The target is an ATP synthase F1 complex delta/epsilon subunit N-terminal domain-containing protein from a Bacillota bacterium.

Target sequence: MNNLFDVDIICDEKPTISFEATLINVKTSSGVRGIMANCDPVVAILIPSVIEIVKDNNRNKIRIGEGFLSFNKKATILVKDYEAI

Starting nanobody, numbered sequentially along the chain: QVQLVESGGGSVQAGGSLRLSCAASGNTSSISAVGWFRQAPGKEREGVAALDIPRDRRYYADSVKGRFTVSLDNAKNTVYLQMNSLKPEDTALYYCAASTSGEPLNSLEDSDFDYWGQGTQVTVSA

Predicted complex (target, then binder):
């Protein structure tokens, strides 16, 4: 219950995709990173990759281009492009 | 083989709220996405919000993000568009649309959707 957080994927000229998640897995310029609701605030540069947005047994995968993650109780992911797969 | 009927349109003052409903009938198990579109006088129809049902992904145009929420009531085969903090520029004929492709939704384009409702008018006065 307390382990849910909101995730928005934002891309210019494409719709914002919104999720609820217990975990997101991202690939940053400094390595692979998992984010959960209790994580301290983080900002990171995202490299082209497939990110995972996990809620319970459901794993959503979104292919992204270059981007930026800002997490503080909510994840905001700004990307140059995305492909929902 | 899918029929969509919108309801809940009307007139409201700016800052008000409305909830639109899209009731689906027919072969509803084949529906993989439901979207909301709107067309203001003299403008092209634009995608507003959508739900990718099996993937539980919610899509929003920039102009409505944070003000509108899309949701599903499976028991009633009904998708809702909750519209809060309405502005005069939200005035339009609102359409419900459905896709049966099963493909992941990647845009809010008319061509992504196979079935369309008749539309319900929303008017927001200053």
């Amino acid at each position: 219950m307390n382990n849910l957080f909101d995730v928005d994927i934002i891309c210019d000229e494409k719709p914002t995709i919104s999720f609820e998640a217990t975990l997101i897995n991202v690939k940053t310029s400094s390595g692979v990173r998992g984010i959960m609701a209790n994580c301290d605030p983080v900002v990171a540069i995202l490299i082209p990759s497939v990110i995972e947005i996990v809620k319970d047994n459901n794993r959503n995968k979104i292919r992204i281009g270059e981007g930026f993650l800002s997490f503080n109780k909510k994840a905001t992911i700004l990307v140059k492009d995305y492909e929902a797969i | 083989q899918v029929q969509l009927v919108e309801s809940g349109g009307g007139s409201v003052q700016a800052g008000g709220s409305l909830r639109l409903s899209c009731a689906a009938s027919g072969n509803t198990s084949s529906i993989s996405a439901v979207g909301w579109f709107r067309q203001a006088p003299g403008k092209e129809r634009e995608g507003v919000a959508a739900l990718d049902i099996p993937r539980d992904r919610r899509y929003y145009a920039d102009s409505v993000k944070g003000r509108f929420t899309v949701s599903l009531d499976n028991a009633k085969n009904t998708v809702y568009l909750q519209m809060n903090s309405l502005k005069p520029e939200d005035t339009a004929l609102y359409y419900c649309a459905a896709s049966t492709s099963g493909e992941p939704l990647n845009s809010l384009e008319d061509s992504d959707f196979d079935y369309w409702g008749q539309g319900t008018q929303v008017t927001v006065s200053a």

All structures and effects on binding described here are computed predictions, not measurements.

The first variant, with arginine 57 to serine and tyrosine 59 to aspartate in the binder's CDR2, is predicted to weaken binding greatly. In the starting design, Arg57 lies against the target's Phe19 and Asn60 and hydrogen-bonds to Asn60 and the backbone of Lys61 and Ile85, while Tyr59 covers the target's Pro15 and Ile17. Small polar replacements probably leave these surfaces exposed, although the variant cannot be placed reliably enough to confirm this.

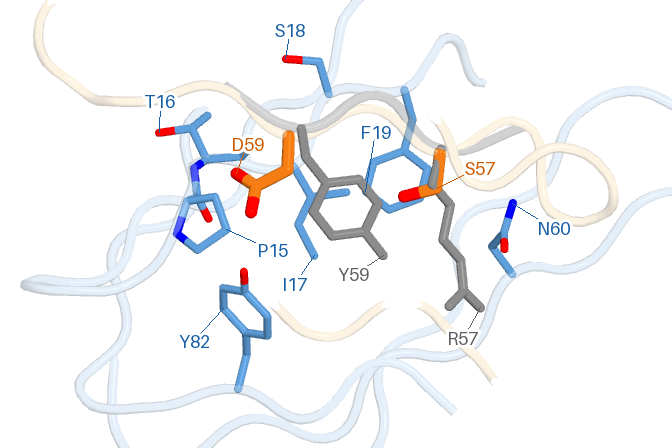
Arginine 57 to serine and tyrosine 59 to aspartate, overlaid on the earlier pose near target Pro15, Ile17, Phe19 and Asn60, with old side chains gray, new ones orange and target residues blue. In every panel, a dashed line is a polar contact in that particular model; the text goes by what most predictions agree on, which may be fewer bonds.

Tyrosine 59 to asparagine, combined with asparagine 106 to tyrosine in CDR3, is predicted to be very damaging. The binder's Asn106 normally rests on the target's Glu83 and Ala84 and hydrogen-bonds to the Ala84 backbone. No dependable complex emerges, and either the lost ring at 59 or the lost amide at 106 could be responsible.

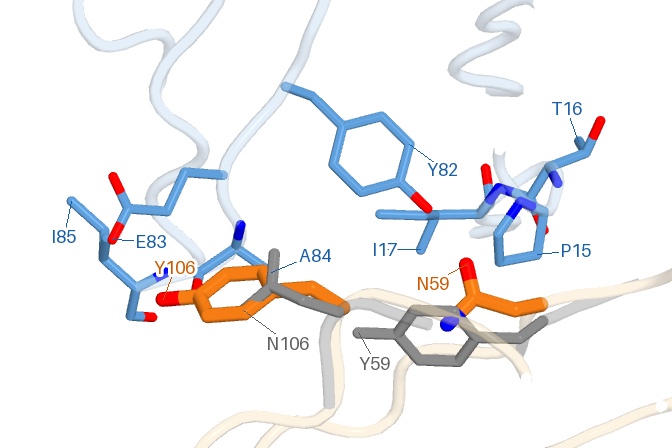
Tyrosine 59 to asparagine and asparagine 106 to tyrosine, overlaid on the earlier pose near target Pro15, Ile17, Glu83 and Ala84.

Changing arginine 55 to isoleucine and arginine 58 to lysine is predicted to weaken binding severely. Both CDR2 residues hydrogen-bond through the backbone, Arg55 with the target's Asn60 and Arg58 with its Ser18. Such bonds could survive substitution, so the old contacts do not explain why the variant's position becomes uncertain.

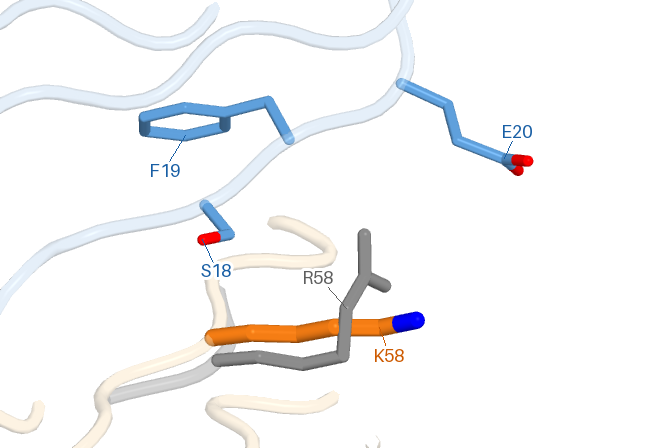
Arginine 58 to lysine beside target Ser18, Phe19 and Glu20.

Heavy damage is predicted for tyrosine 59 to tryptophan with asparagine 106 to aspartate. No reliable arrangement is found. The larger ring may fit poorly over the target's Pro15 and Ile17, while aspartate cannot ordinarily donate a hydrogen bond and would bring negative charge near the target's Glu83.

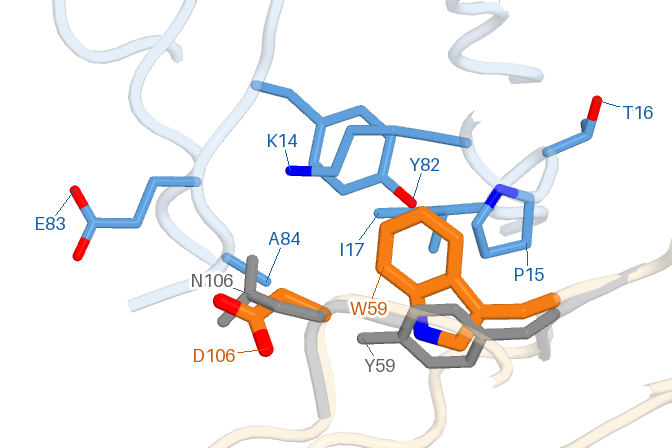
Tyrosine 59 to tryptophan and asparagine 106 to aspartate, overlaid on the earlier pose near target Pro15, Ile17, Glu83 and Ala84.

Arginine 55 to leucine with asparagine 106 to phenylalanine is predicted to be highly damaging, leaving the binding mode unresolved. Phenylalanine offers no side-chain hydrogen bond to the target's Ala84 backbone, but its effect cannot be separated from that of leucine beside the target's Asn60.

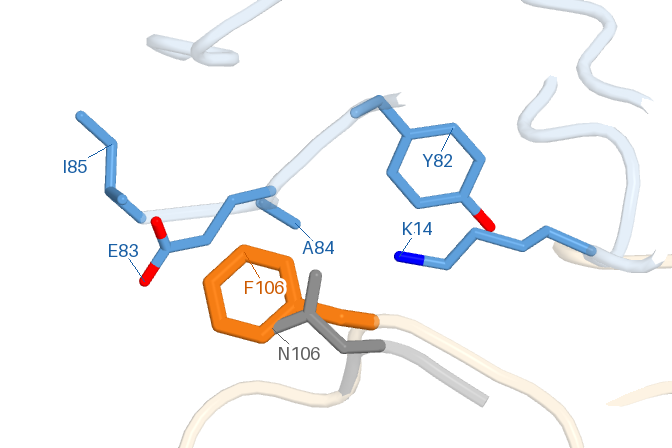
Asparagine 106 to phenylalanine, overlaid on the earlier pose near target Glu83, Ala84 and Ile85.

Mutating tyrosine 59 to leucine and proline 104 to leucine is predicted to weaken binding sharply. The binder's Pro104, in CDR3, sits against Ala84 and Ile85 at the target's C-terminus. Both replacements are hydrophobic, yet no credible complex forms in the prediction, suggesting that shape matters at one or both positions.

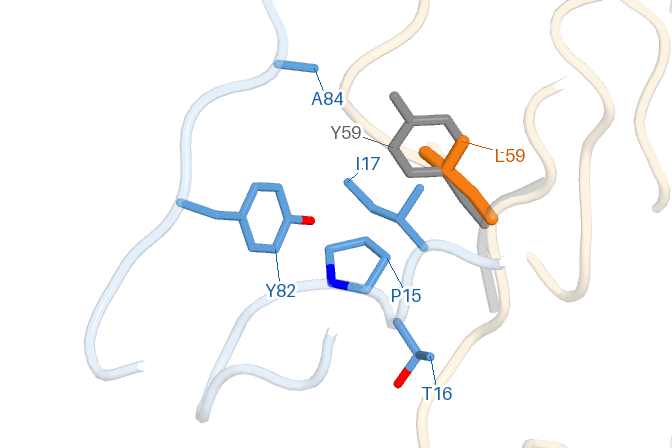
Tyrosine 59 to leucine beside target Pro15, Ile17 and Tyr82.

The combination of aspartate 56 to glutamine and tyrosine 59 to lysine is predicted to be severely damaging. The binder's Asp56, in CDR2, only grazes the target's Ser18 and Lys55, whereas lysine at 59 would put a charge over nonpolar Pro15 and Ile17. The new contacts cannot be determined, and the starting nanobody remains the best design so far.

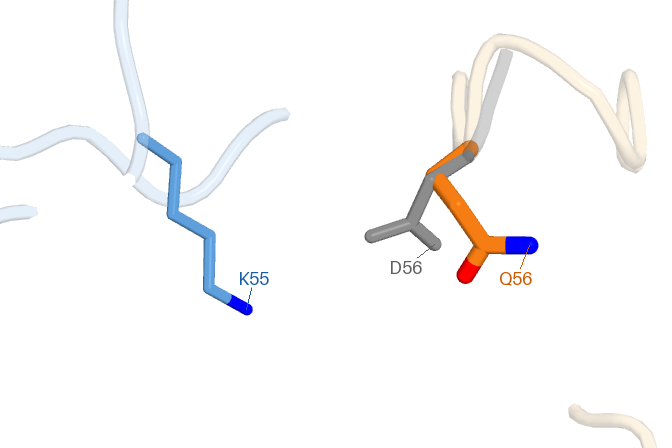
Aspartate 56 to glutamine, overlaid on the earlier pose near target Lys55.

Arginine 55 to leucine with arginine 57 to methionine is predicted to strengthen binding. Met57 gives up arginine's hydrogen bonds but nestles against the target's Ile17, Phe19 and Ile62, a hydrophobic cluster on its strands that plausibly suits a flexible, uncharged side chain. Leu55 leans on the target's Asn60 in place of the former backbone hydrogen bond, and the binder's Asp56 gains a salt bridge to the target's Lys55. Both mutations are carried forward in what is now the best design so far.

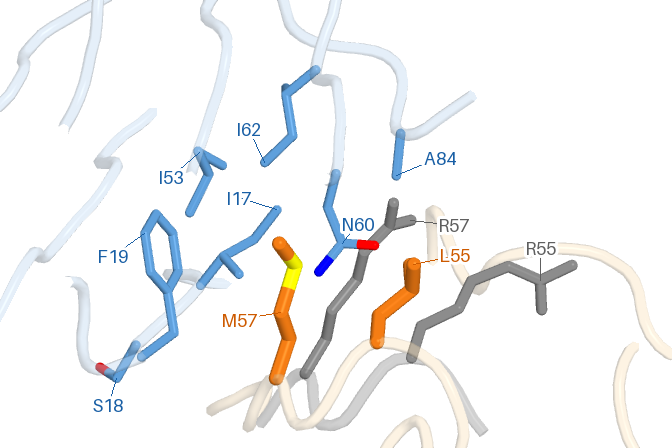
Arginine 55 to leucine and arginine 57 to methionine beside target Ile17, Phe19, Asn60 and Ile62.

On this background, proline 104 to glycine with asparagine 106 to lysine is predicted to weaken binding drastically. The nanobody no longer has a well-defined position. Glycine removes the ring that meets the target's Ala84 and Ile85 and may loosen CDR3, while lysine is much longer than the asparagine that bonds to Ala84.

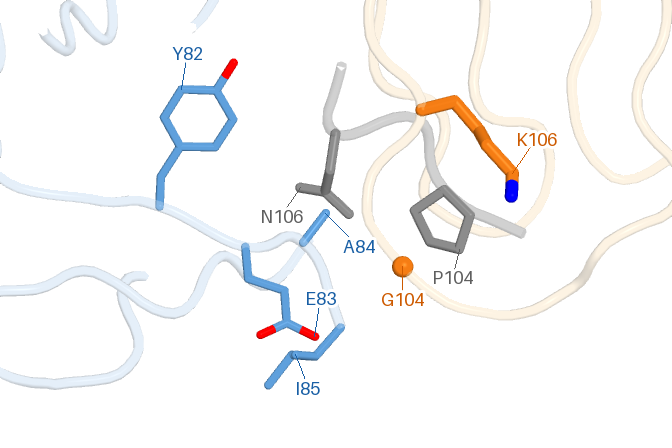
Proline 104 to glycine and asparagine 106 to lysine beside target Glu83, Ala84 and Ile85.

A large loss of binding is predicted for proline 104 to serine with leucine 108 to methionine. The binder's Leu108, also in CDR3, rests on Pro15 in a target loop. The variant therefore alters two nonpolar contacts at once, and without a trustworthy structure neither can be singled out.

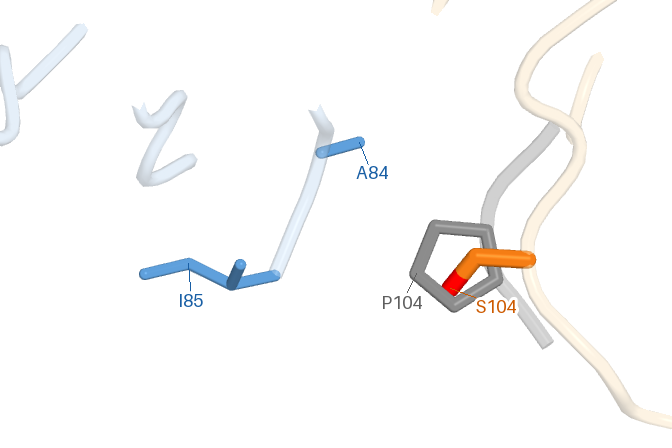
Proline 104 to serine beside target Ala84 and Ile85.

Arginine 58 to asparagine is predicted to be tolerated, with essentially no change in binding. Asn58 keeps both the backbone-to-backbone hydrogen bond and the packing that Arg58 has with the target's Ser18. This position appears to act mainly through its main chain. The mutation is not carried forward.

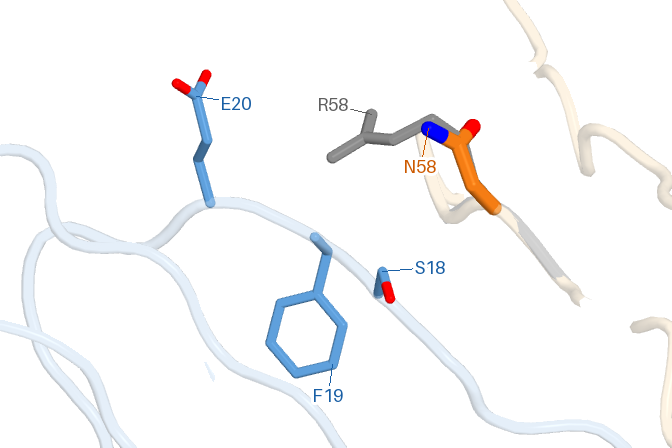
Arginine 58 to asparagine beside target Ser18, Phe19 and Glu20.

Leucine 108 to valine is predicted to be very damaging. Valine is shorter and branches closer to the backbone, so it may fail to reach the target's Pro15, although the modelled complex is too uncertain to show this.

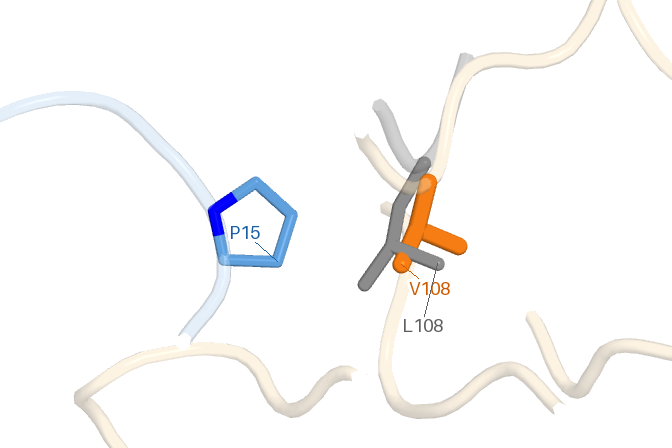
Leucine 108 to valine, overlaid on the earlier pose near target Pro15.

Proline 104 to leucine, now on its own, is predicted to weaken binding greatly and yields no reliable placement. Hydrophobicity is apparently not enough against the target's Ala84 and Ile85. Proline's compact ring and constrained backbone may both be needed to seat this part of CDR3.

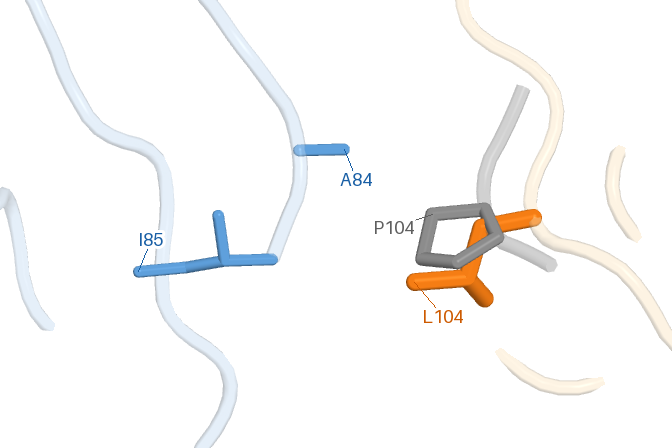
Proline 104 to leucine beside target Ala84 and Ile85.

For asparagine 106 to serine, the predicted damage is severe, and the binding mode is unresolved. Serine can form hydrogen bonds, but may be too short to reach the target's Ala84 backbone or to cover Glu83 as asparagine does.

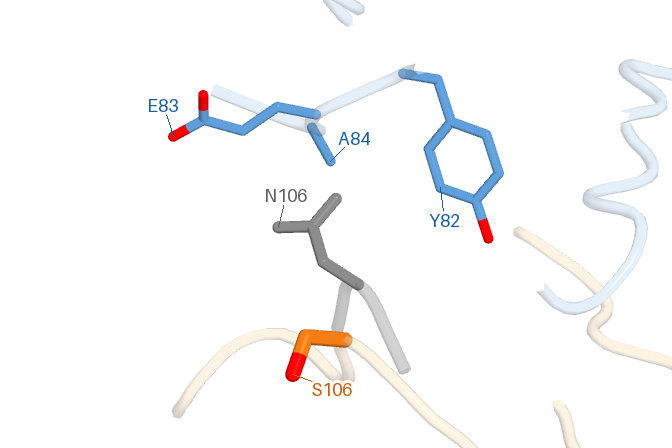
Asparagine 106 to serine beside target Tyr82, Glu83 and Ala84.

Proline 104 to threonine with serine 107 to aspartate is predicted to weaken binding substantially. Thr104 still touches the target's Ala84 but loses Ile85, and the binder's Asn106 stops packing against Ala84. Asp107 settles against the target's Pro15, which serine only brushed, while the binder's Asp56 approaches the similarly charged target Glu20. A looser hold on the target's C-terminus is a plausible cause, though neither mutation is isolated.

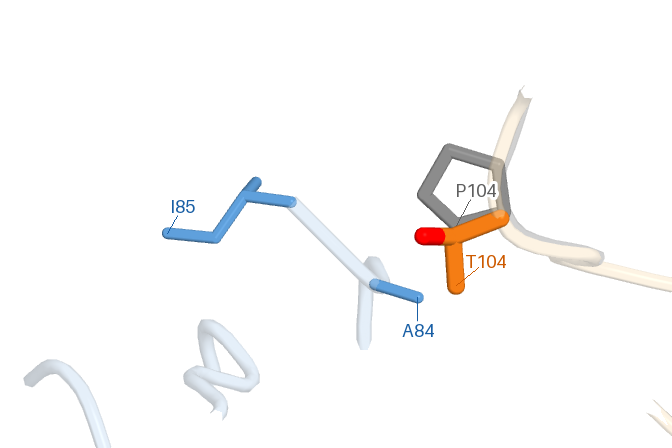
Proline 104 to threonine beside target Ala84 and Ile85.

Asparagine 106 to tyrosine alone is predicted to be highly damaging. No convincing complex is obtained, perhaps because the ring cannot reproduce the amide's fit against the target's Glu83 and Ala84. Together with the serine result, this suggests a need for both the size and the hydrogen-bonding geometry of asparagine.

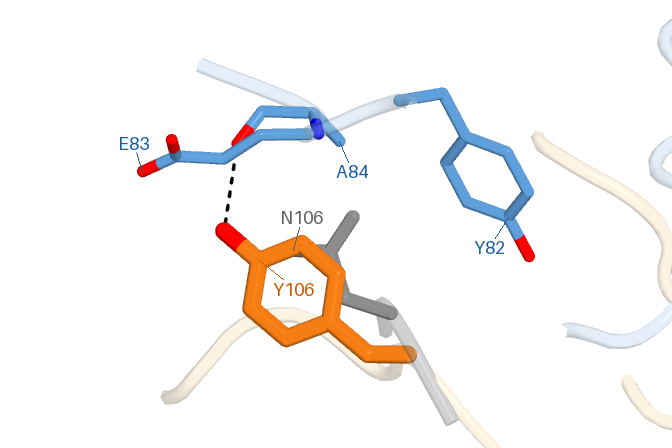
Asparagine 106 to tyrosine beside target Tyr82, Glu83 and Ala84.

Pairing tyrosine 59 to phenylalanine with asparagine 106 to isoleucine is predicted to weaken binding greatly. Phe59 preserves the contacts with the target's Pro15 and Ile17. Ile106 touches the target's Ala84 but loses the hydrogen bond and the Glu83 contact, and the binder's Pro104 comes away from Ala84 and Ile85. These losses point toward position 106, without establishing that phenylalanine is harmless. The Leu55 and Met57 variant remains the best design so far.

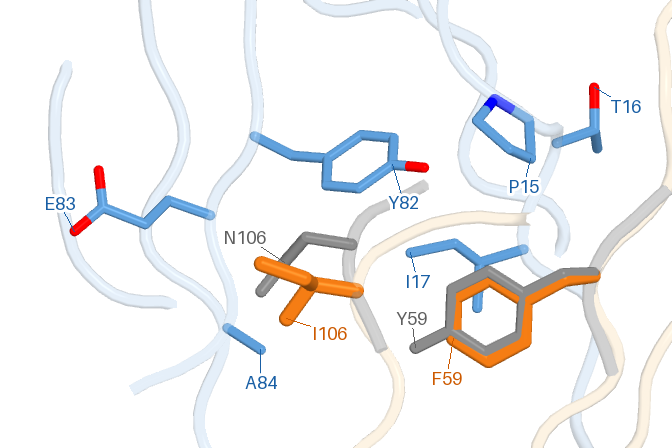
Tyrosine 59 to phenylalanine and asparagine 106 to isoleucine beside target Pro15, Ile17, Glu83 and Ala84.

Reverting leucine 55 to arginine is predicted to be advantageous, and the mutation is kept. Arg55 lies against the target's Asn60 as leucine did, and the binder's Met57 now reaches that residue too. A polar side chain may better suit this neighbor, but the contacts explain the gain only partly, since the binder's Asp56 also moves near the negatively charged target Glu20.

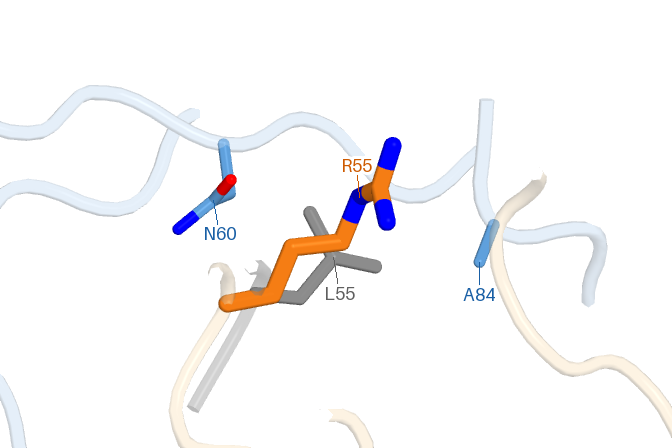
Leucine 55 to arginine beside target Asn60 and Ala84.

This variant is the best design overall, with a confidently modelled interface and much stronger predicted binding than the starting nanobody. Its only difference from the start is arginine 57 to methionine, which therefore accounts for the predicted gain.

Final sequence: QVQLVESGGGSVQAGGSLRLSCAASGNTSSISAVGWFRQAPGKEREGVAALDIPRDMRYYADSVKGRFTVSLDNAKNTVYLQMNSLKPEDTALYYCAASTSGEPLNSLEDSDFDYWGQGTQVTVSA

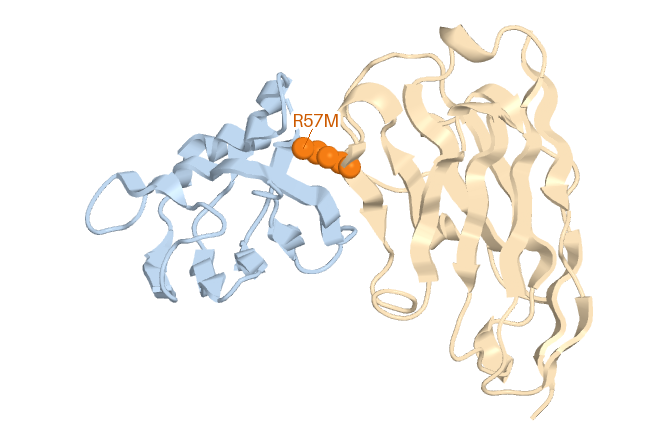
The whole final complex, with the target pale blue, the binder pale orange and the side chain that differs from the start, Met57, as orange spheres.

For this target, the predictions favor a flexible hydrophobic side chain at binder position 57, where methionine meets the target's Ile17, Phe19 and Ile62. Beside it, they prefer arginine to leucine at 55. Position 58 accepts arginine or asparagine and, with the framework's Tyr60, pairs through its backbone with the target strand carrying Thr16 and Ser18. The favored design also retains salt bridges from binder Asp56 to target Lys55 and from binder Lys65 to target Asp8, although their contributions are not tested separately. Tyrosine is the safest choice at 59, over the target's Pro15 and Ile17, with the caveat that it is never mutated alone.

In CDR3, the predictions favor proline at 104 against the target's Ala84 and Ile85, asparagine at 106 to bond with the Ala84 backbone, and leucine at 108 on Pro15. They argue against enlarging position 104, making 106 smaller or aromatic, or shortening 108, even when the replacement seems chemically conservative.